The target was an alpha/beta hydrolase. Its binding site was a largely helical surface, a nonpolar patch bordered by charged side chains, together with part of the hydrophobic N-terminal helix.

The target sequence: MNSLRKIILLISILISGIAQAQKGNYAKVNGLNMYYEIHGEKTDTQPILLLHGAYATLSLWGNFITELSKSRQVIALDFQGHGRTPDIDRPITYEHLADDVFSLIKHLNLEKADVFGYSMGGAVALQLGIRHPQLINKMVAASASYRSEDVYPELSAMIGQMKPEYMEGTPFKAAYDSLSPDPGNFPVLMEKLIALDETPQNWAAEDIANIPFPILFINGDADIVKPEHTVEMYRLKDGGPTPDFMSASHSQLAILPGTTHIGVMERTDWLLAMIPAFLDTKSSSN

The starting design, a 66-residue minibinder with two helices: SKEERKRKMVLDFLEKQMKQIEERLKRLKKEFNESKDPEDKAKKANQYNTYANILFIFEKMYDDLS

Structure prediction before any mutation:
């Protein structure tokens, strides 16, 4: 175990080092010095912002950035306290993170943008749509929820018992240490993310329903976010059923077979097939 | 107490999951060694890395809480 575990950790560190090539800049938004990268050139297609999950960085996207940037400008960012973005004296909340994304869109002088959020970033994307819909063209929300459900009390209890020292020797901690402008601040990040997880989401269903642009909802069929929850959001966005002779909702739903929470981000081929198709479908008037 | 029941719930959960992950790692190692397809071997190695990291975290948490 120990020898094989050490070899695996070394390989993970090597991959992390390759992903460190910087193509980005910093934006001062809401007191935050937010790191972001721009990939690809401006095209007639909307630029897309990519919103990562908890404990991740913009490196989560991997080859997805490369492939998407062939046809549109891709903007990936690091959220408060993640990756190259330093923390500030402010709680991490979905609302605060959504306001930071909005301020980045404004900082970049984007007239409209598409947004793709995964997990924590999916919930942030939904809050962005609730709070700042005017600059958003379309949204992809993967493994996202708008209200808390306690489907695994044992898991919830375990998350509440997490301590920073449990992460020592992992690729996540190694990536944090190599990217962070303040590596000693990892315990604060964990405290804030635990507090985020322990704060119930109690957003109104009407807030989801009133988001004025199309959303593609993506969920794994074995995800900790229940498929029923994702279907509910799709229905709130006027999703099916629709007879073939009638106009369907511009919002869409994908429940991915054999796919866990982490597995959603591993379905790169499926995501690259469905996401550009959704984003590039013209929102027909009438 | 509430705290003691929660701690016991977490310990029971971790013990069960660590056993299942250990069994999965043994299977993955065997399948890796038996595979003749380089792409399948790479997939098995990646899966092994994922579960090995999870096991590592659970073991530290279990030792601290027990």
């Amino acid at each position: 175990m120990n020898s094989l575990r050490k070899i695996i950790l070394l390989i993970s560190i090597l991959i992390s080092g390759i992903a460190q090539a910087q193509k980005g800049n910093y934006a001062k938004v809401n007191g935050l010095n937010m790191y972001y990268e721009i990939h690809g050139e401006k095209t007639d297609t909307q630029p897309i912002l990519l919103l990562h999950g908890a404990y991740a960085t913009l490196s989560l996207w991997g080859n997805f950035i490369t492939e998407l940037s062939k046809s549109r400008q891709v903007i990936a960012l690091d959220f408060q306290g993640h990756g190259r973005t330093p923390d500030i004296d402010r709680p991490i909340t979905y609302e605060h993170l959504a306001d930071d994304v909005f301020s980045l869109i404004k900082h970049l002088n984007l007239e409209k943008a598409d947004v793709f959020g995964y997990s924590m970033g999916g919930a942030v994307a939904l809050q962005l749509g609730i709070r700042h819909p005017q600059l958003i063209n379309k949204m992809v929300a993967a493994s996202a929820s708008y209200r808390s459900e306690d489907v695994y009390p044992e898991l919830s209890a375990m998350i509440g018992q997490m301590k920073p020292e449990y992460m020592e020797g992992t690729p996540f901690k190694a990536a944090y240490d190599s990217l962070s402008p303040d590596p000693g601040n990892f315990p604060v990040l964990m405290e804030k993310l635990i507090a985020l997880d322990e704060t119930p989401q109690n957003w109104a269903a009407e807030d989801i329903a009133n988001i004025p642009f199309p959303i593609l909802f993506i969920n794994g069929d074995a995800d900790i976010v229940k498929p029923e929850h994702t279907v509910e959001m799709y229905r709130l966005k006027d999703g099916g059923p629709t007879p073939d002779f009638m106009s369907a909702s511009h919002s869409q739903l994908a429940i991915l077979p054999g796919t866990t929470h982490i597995g959603v981000m591993e379905r790169t081929d499926w995501l690259l097939a469905m996401i550009p198709a959704f984003l590039d479908t013209k929102s027909s008037s009438n | 107490s509430k705290e003691e029941r929660k701690r016991k719930m977490v310990l029971d959960f971790l013990e069960k999951q660590m056993k299942q992950i250990e069994e999965r790692l043994k299977r993955l190692k065997k399948e890796f060694n038996e595979s003749k397809d380089p792409e399948d071997k790479a997939k098995k190695a990646n899966q092994y890395n994922t579960y090995a990291n999870i096991l590592f975290i659970f073991e530290k948490m279990y030792d601290d809480l027990s």

All structures and binding outcomes described here were computed, and none was measured in an assay.

In the starting model, binder helix 1 laid V10, F13 and L14 against target M158, and M9 against target E154. From helix 2, I57, F58 and M61 covered target residues between M158 and T170, while K60 and D64 flanked target Y166. Each candidate was made by mutating the best design so far.

Candidate 1 changed F to L at position 56 and K to R at position 60. In the model, binding moved upward relative to the starting design. Binder F56 had rested on target R5, G169 and T170, whereas leucine only grazed T170. Binder K60 had hydrogen bonded to the backbone of target E165; arginine bonded instead to the backbones of target Y166 and E168, still lying against Y166, which binder I57 now also touched. Arginine can reach several carbonyl oxygens at once, a plausible source of the gain, although the mutations were not tested separately. Both were carried forward.

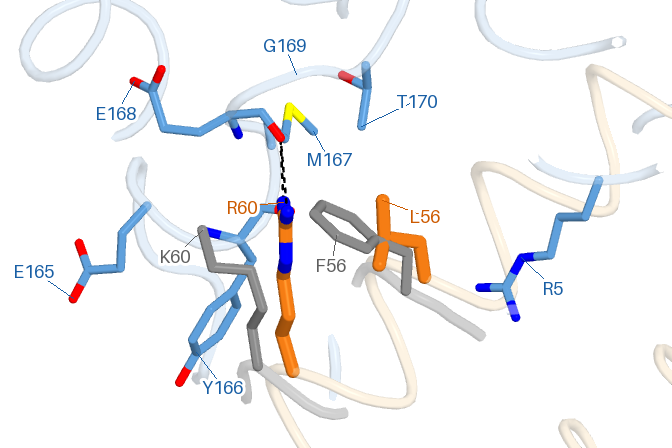
K to R at position 60 and F to L at position 56, with old side chains gray, new ones orange, and target R5 and E165 through T170 blue. In every panel, a dashed line is a polar contact in that particular model; the text counts only contacts that most of the models share.

Candidate 2 changed L to K at position 56 and R to M at position 60. The pair amounted to a predicted downgrade in binding. Binder K56 merely brushed target G169. Methionine preserved the packing on target Y166, but its side chain cannot donate hydrogen bonds, and the links to the target backbone disappeared. Their loss probably contributed, and L56 and R60 stayed.

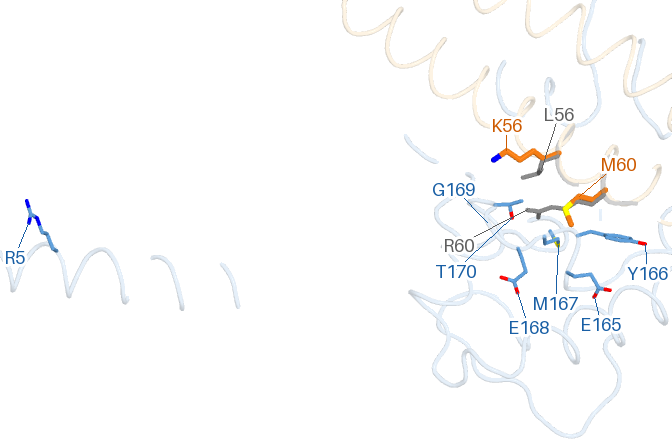
R to M at position 60 and L to K at position 56, beside target R5 and E165 through T170.

Candidate 3 changed N to E at position 46. It appeared from the prediction to bind more strongly than the best design so far. Neither side chain made a lasting contact with the target, so the contacts did not explain the gain. E46 was retained.

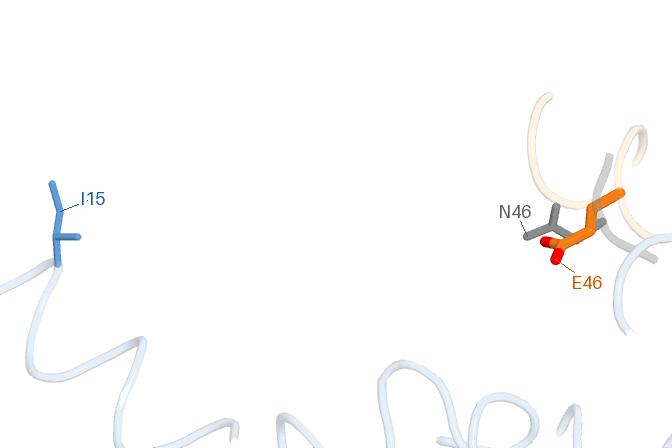
N to E at position 46, shown with target I15.

Candidate 4 changed F to Y at position 13 and R to G at position 24. Predicted affinity went down, and the pair was discarded. Tyrosine met target E154, L155 and M158 just as phenylalanine had, while glycine gave up a faint contact with target T260. The added hydroxyl may have been costly to bury, or the flexible glycine may have weakened helix 1.

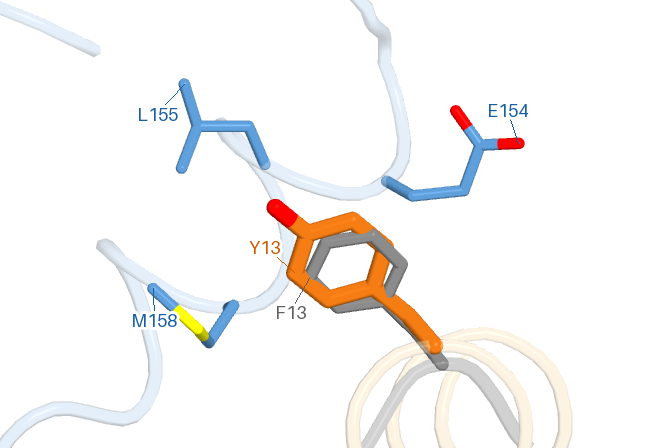
F to Y at position 13, with target E154, L155 and M158.

Candidate 5 changed N to L at position 53, F to T at position 58 and R to Y at position 60. Modelled binding fell far below that of the best design so far. The original residues had engaged target P171, M158 and the region around Y166, respectively. The candidate could not be placed reliably on the target, so its new contacts were unknown. Removing an aromatic packing group and arginine's hydrogen bonds together was a possible cause.

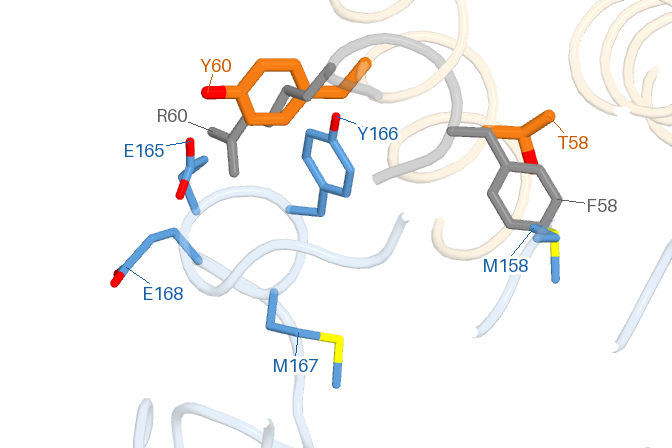
R to Y at position 60 and F to T at position 58, with target M158 and E165 through E168.

Candidate 6 changed M to R at position 9 and F to W at position 13. This counted as a downgrade in computed binding. Binder M9 had leaned on target E154, but arginine formed no stable contact despite its complementary charge. Tryptophan kept the partners of binder F13, yet neighboring L14 lost touch with target M158, perhaps because the larger ring disturbed the local fit.

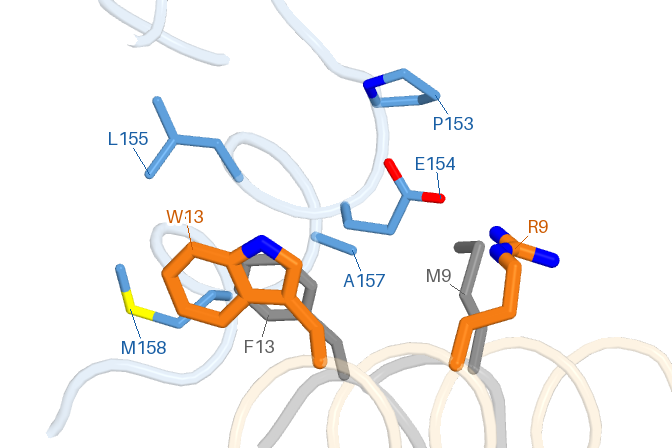
F to W at position 13 and M to R at position 9, near target P153, E154, L155, A157 and M158.

Candidate 7 changed M to H at position 9 and L to N at position 65. In the model it seemed to bind far less strongly than the best design so far. Packing against target E154 and Q161, respectively, dwindled to glancing contacts. Binder V10 also lost target A157, and binder F13 lost target L155. The more polar replacements apparently loosened the fit beyond their own positions.

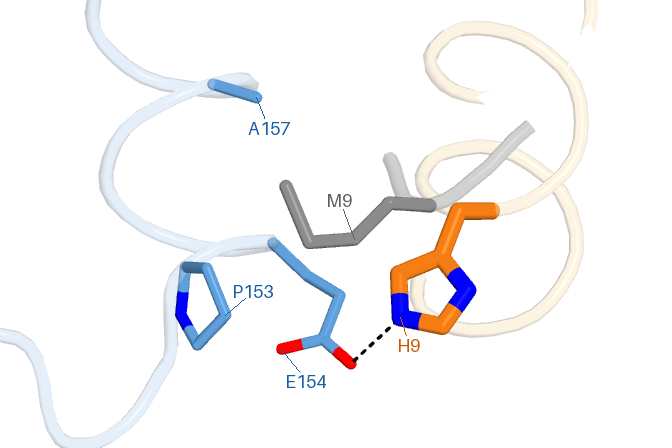
M to H at position 9, with target P153, E154 and A157.

Candidate 8 changed M to R at position 9, N to D at position 53 and F to V at position 58. Predicted affinity dropped sharply. Binder R9 scarcely reached target E154, while D53 lay on target P171 as asparagine had. Valine did not maintain the contact of F58 with target M158, and binder V10 lost that partner too. Uncovering the methionine was a likely cost, though its share could not be isolated.

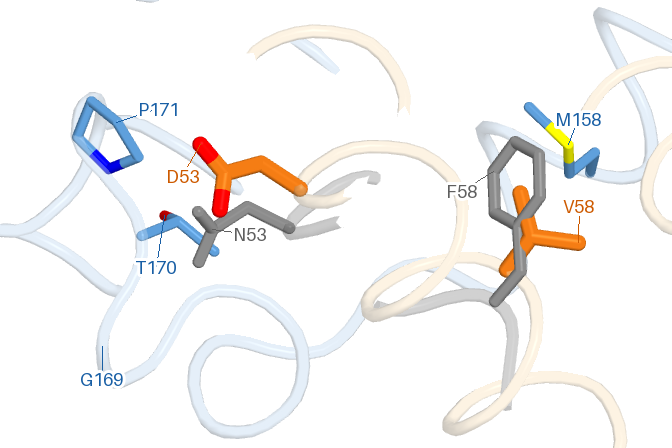
N to D at position 53 and F to V at position 58, with target M158, G169, T170 and P171.

Candidate 9 changed V to S at position 10 and R to H at position 24. According to the model, binding moved downward. Serine traded valine's packing on target A157 and M158 for a hydrogen bond to the A157 backbone, and histidine lost the light touch on target T260. Binder M9 gained target A157, but binder F13 lost target L155. The new hydrogen bond may have been too little to repay the lost nonpolar contact.

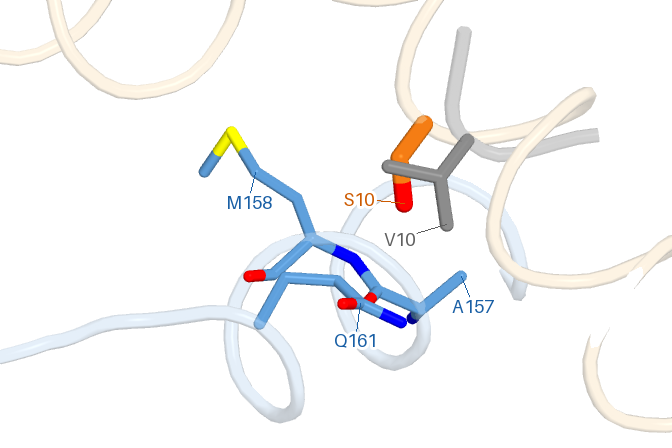
V to S at position 10, beside target A157, M158 and Q161.

Candidate 10 changed V to F at position 10, I to F at position 57 and F to S at position 58. Together they were a large downgrade in predicted binding, and no dependable bound arrangement emerged. Binder I57 had nestled among target M162, Y166, T170 and F172, while binder V10 and F58 had both contacted target M158. The new rings may have crowded the interface just as serine removed useful packing.

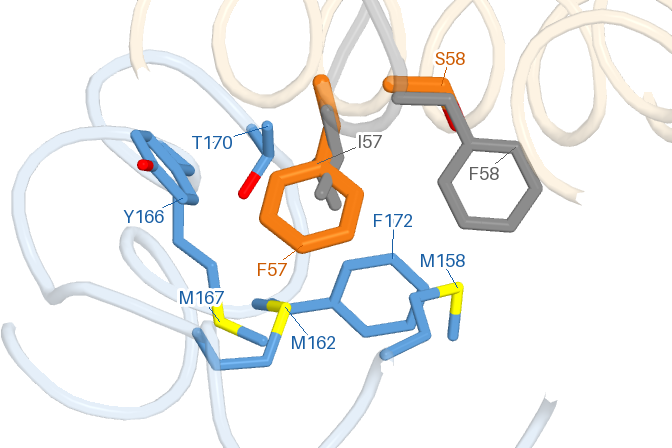
I to F at position 57 and F to S at position 58, with the candidate overlaid on the earlier pose near target M158, M162, Y166 and F172.

Candidate 11 changed F to L at position 13 and F to Y at position 32. The calculation suggested weaker binding than for the best design so far. Leucine kept target E154 and M158 but no longer reached L155. Binder position 32 had no persistent target contact with either residue, making the smaller side chain at 13 the likelier cause.

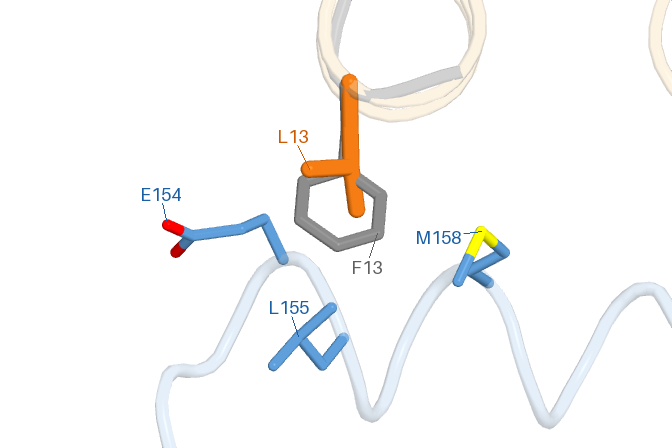
F to L at position 13, with the old binder overlaid on the new pose beside target E154, L155 and M158.

Candidate 12 changed I to L at position 54, D to E at position 64 and L to T at position 65. Predicted affinity fell steeply. Binder I54 had sat against target I262, which leucine only skimmed. Glutamate preserved the salt bridge to target K163 and the hydrogen bond to Y166, but brought its negative charge near target E165. Threonine lost target Q161, and binder V10 lost target M158. Repulsion and poorer packing could both have contributed, and candidate 3 remained the best design so far.

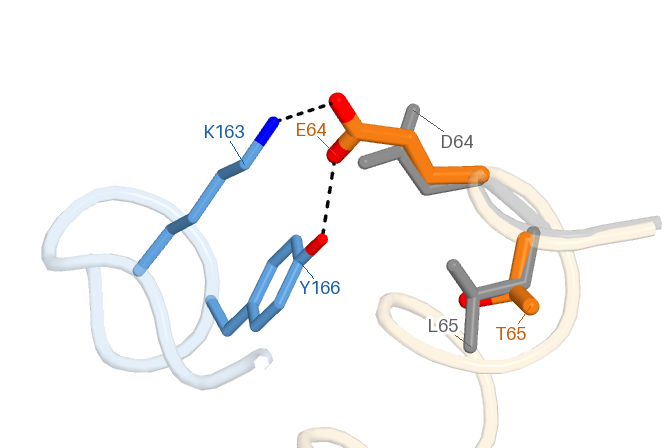
D to E at position 64 and L to T at position 65, with the old binder overlaid on the new pose beside target K163 and Y166.

Candidate 13 changed D to K at position 12 and Y to R at position 51. Modelled binding moved upward. Binder Y51 had made only marginal contact with target T260 and E266, whereas arginine lay against target I262 and formed a salt bridge with E266. Its hydrocarbon stem and positive tip suited a nonpolar residue beside an acidic one. Position 12 had no regular target partner before or after, so R51 was the more probable contributor. Both mutations were kept.

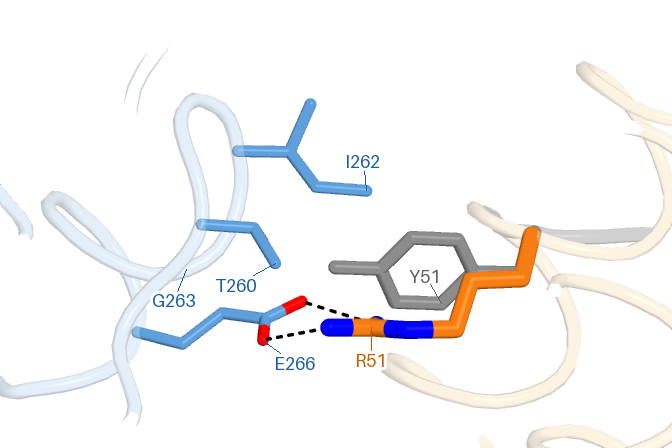
Y to R at position 51, with the old binder overlaid on the new pose near target T260, I262, G263 and E266.

Candidate 14 changed S to G at position 1, K to P at position 19 and N to G at position 53. The set was an upgrade in predicted binding and was kept. Positions 1 and 19 held no steady contacts in either design. Binder N53 had rested on target P171, while glycine lightly touched target I7, T170, P171 and F172. The binder shifted: its Y48 gained packing on target K6 and L10, and its N49 hydrogen bonded to the L10 backbone. Meanwhile, binder F13 lost target L155 and binder L14 lost target M158. Removing the side chain at 53 may have allowed this repositioning, but no mutation was isolated, and glycine and proline ordinarily destabilize helices.

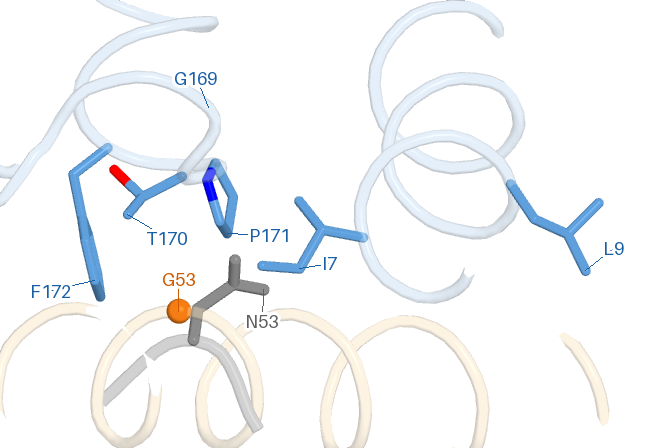
N to G at position 53, with target I7, L9 and G169 through F172.

Candidate 14 was the best design overall, with predicted binding far better than at the start. It combined the mutations of candidates 1, 3, 13 and 14.

The final sequence: GKEERKRKMVLKFLEKQMPQIEERLKRLKKEFNESKDPEDKAKKAEQYNTRAGILLIFERMYDDLS

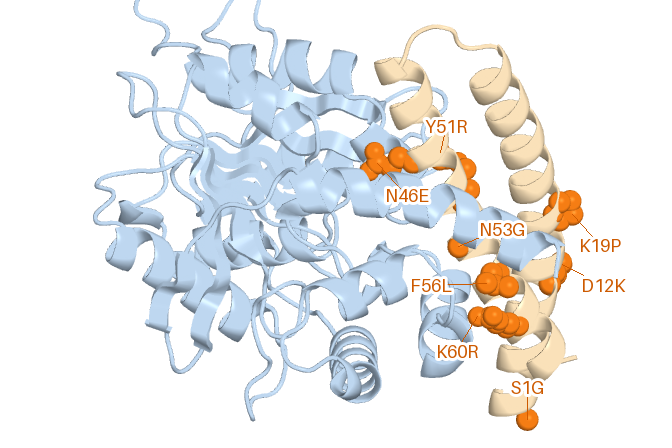
The whole final complex, with the target pale blue, the binder pale orange and side chains that differ from the start as orange spheres.

For this target, the predictions favored a closely fitted nonpolar center: binder V10, F13, F58 and M61 around target M158, I57 among target M162, Y166 and F172, and I54 against target F172 and I262. At the edges they favored nonpolar M9 and L65, arginine at 60 for the target backbone around Y166, the short acid D64 for target K163, and arginine at 51 for target E266. Glycine at 53 accompanied a fit in which binder Y48, N49, A52 and L56 lay along the target's N-terminal helix.

The predictions disfavored smaller residues at binder position 58, polar replacements at 9, 10 and 65, added bulk at 10 and 57, and every tested replacement of F13, R24 or R60. Because those mutations all came in combinations, the firmest warning was the most consistent one: each candidate that gave up F58 was predicted to bind far worse.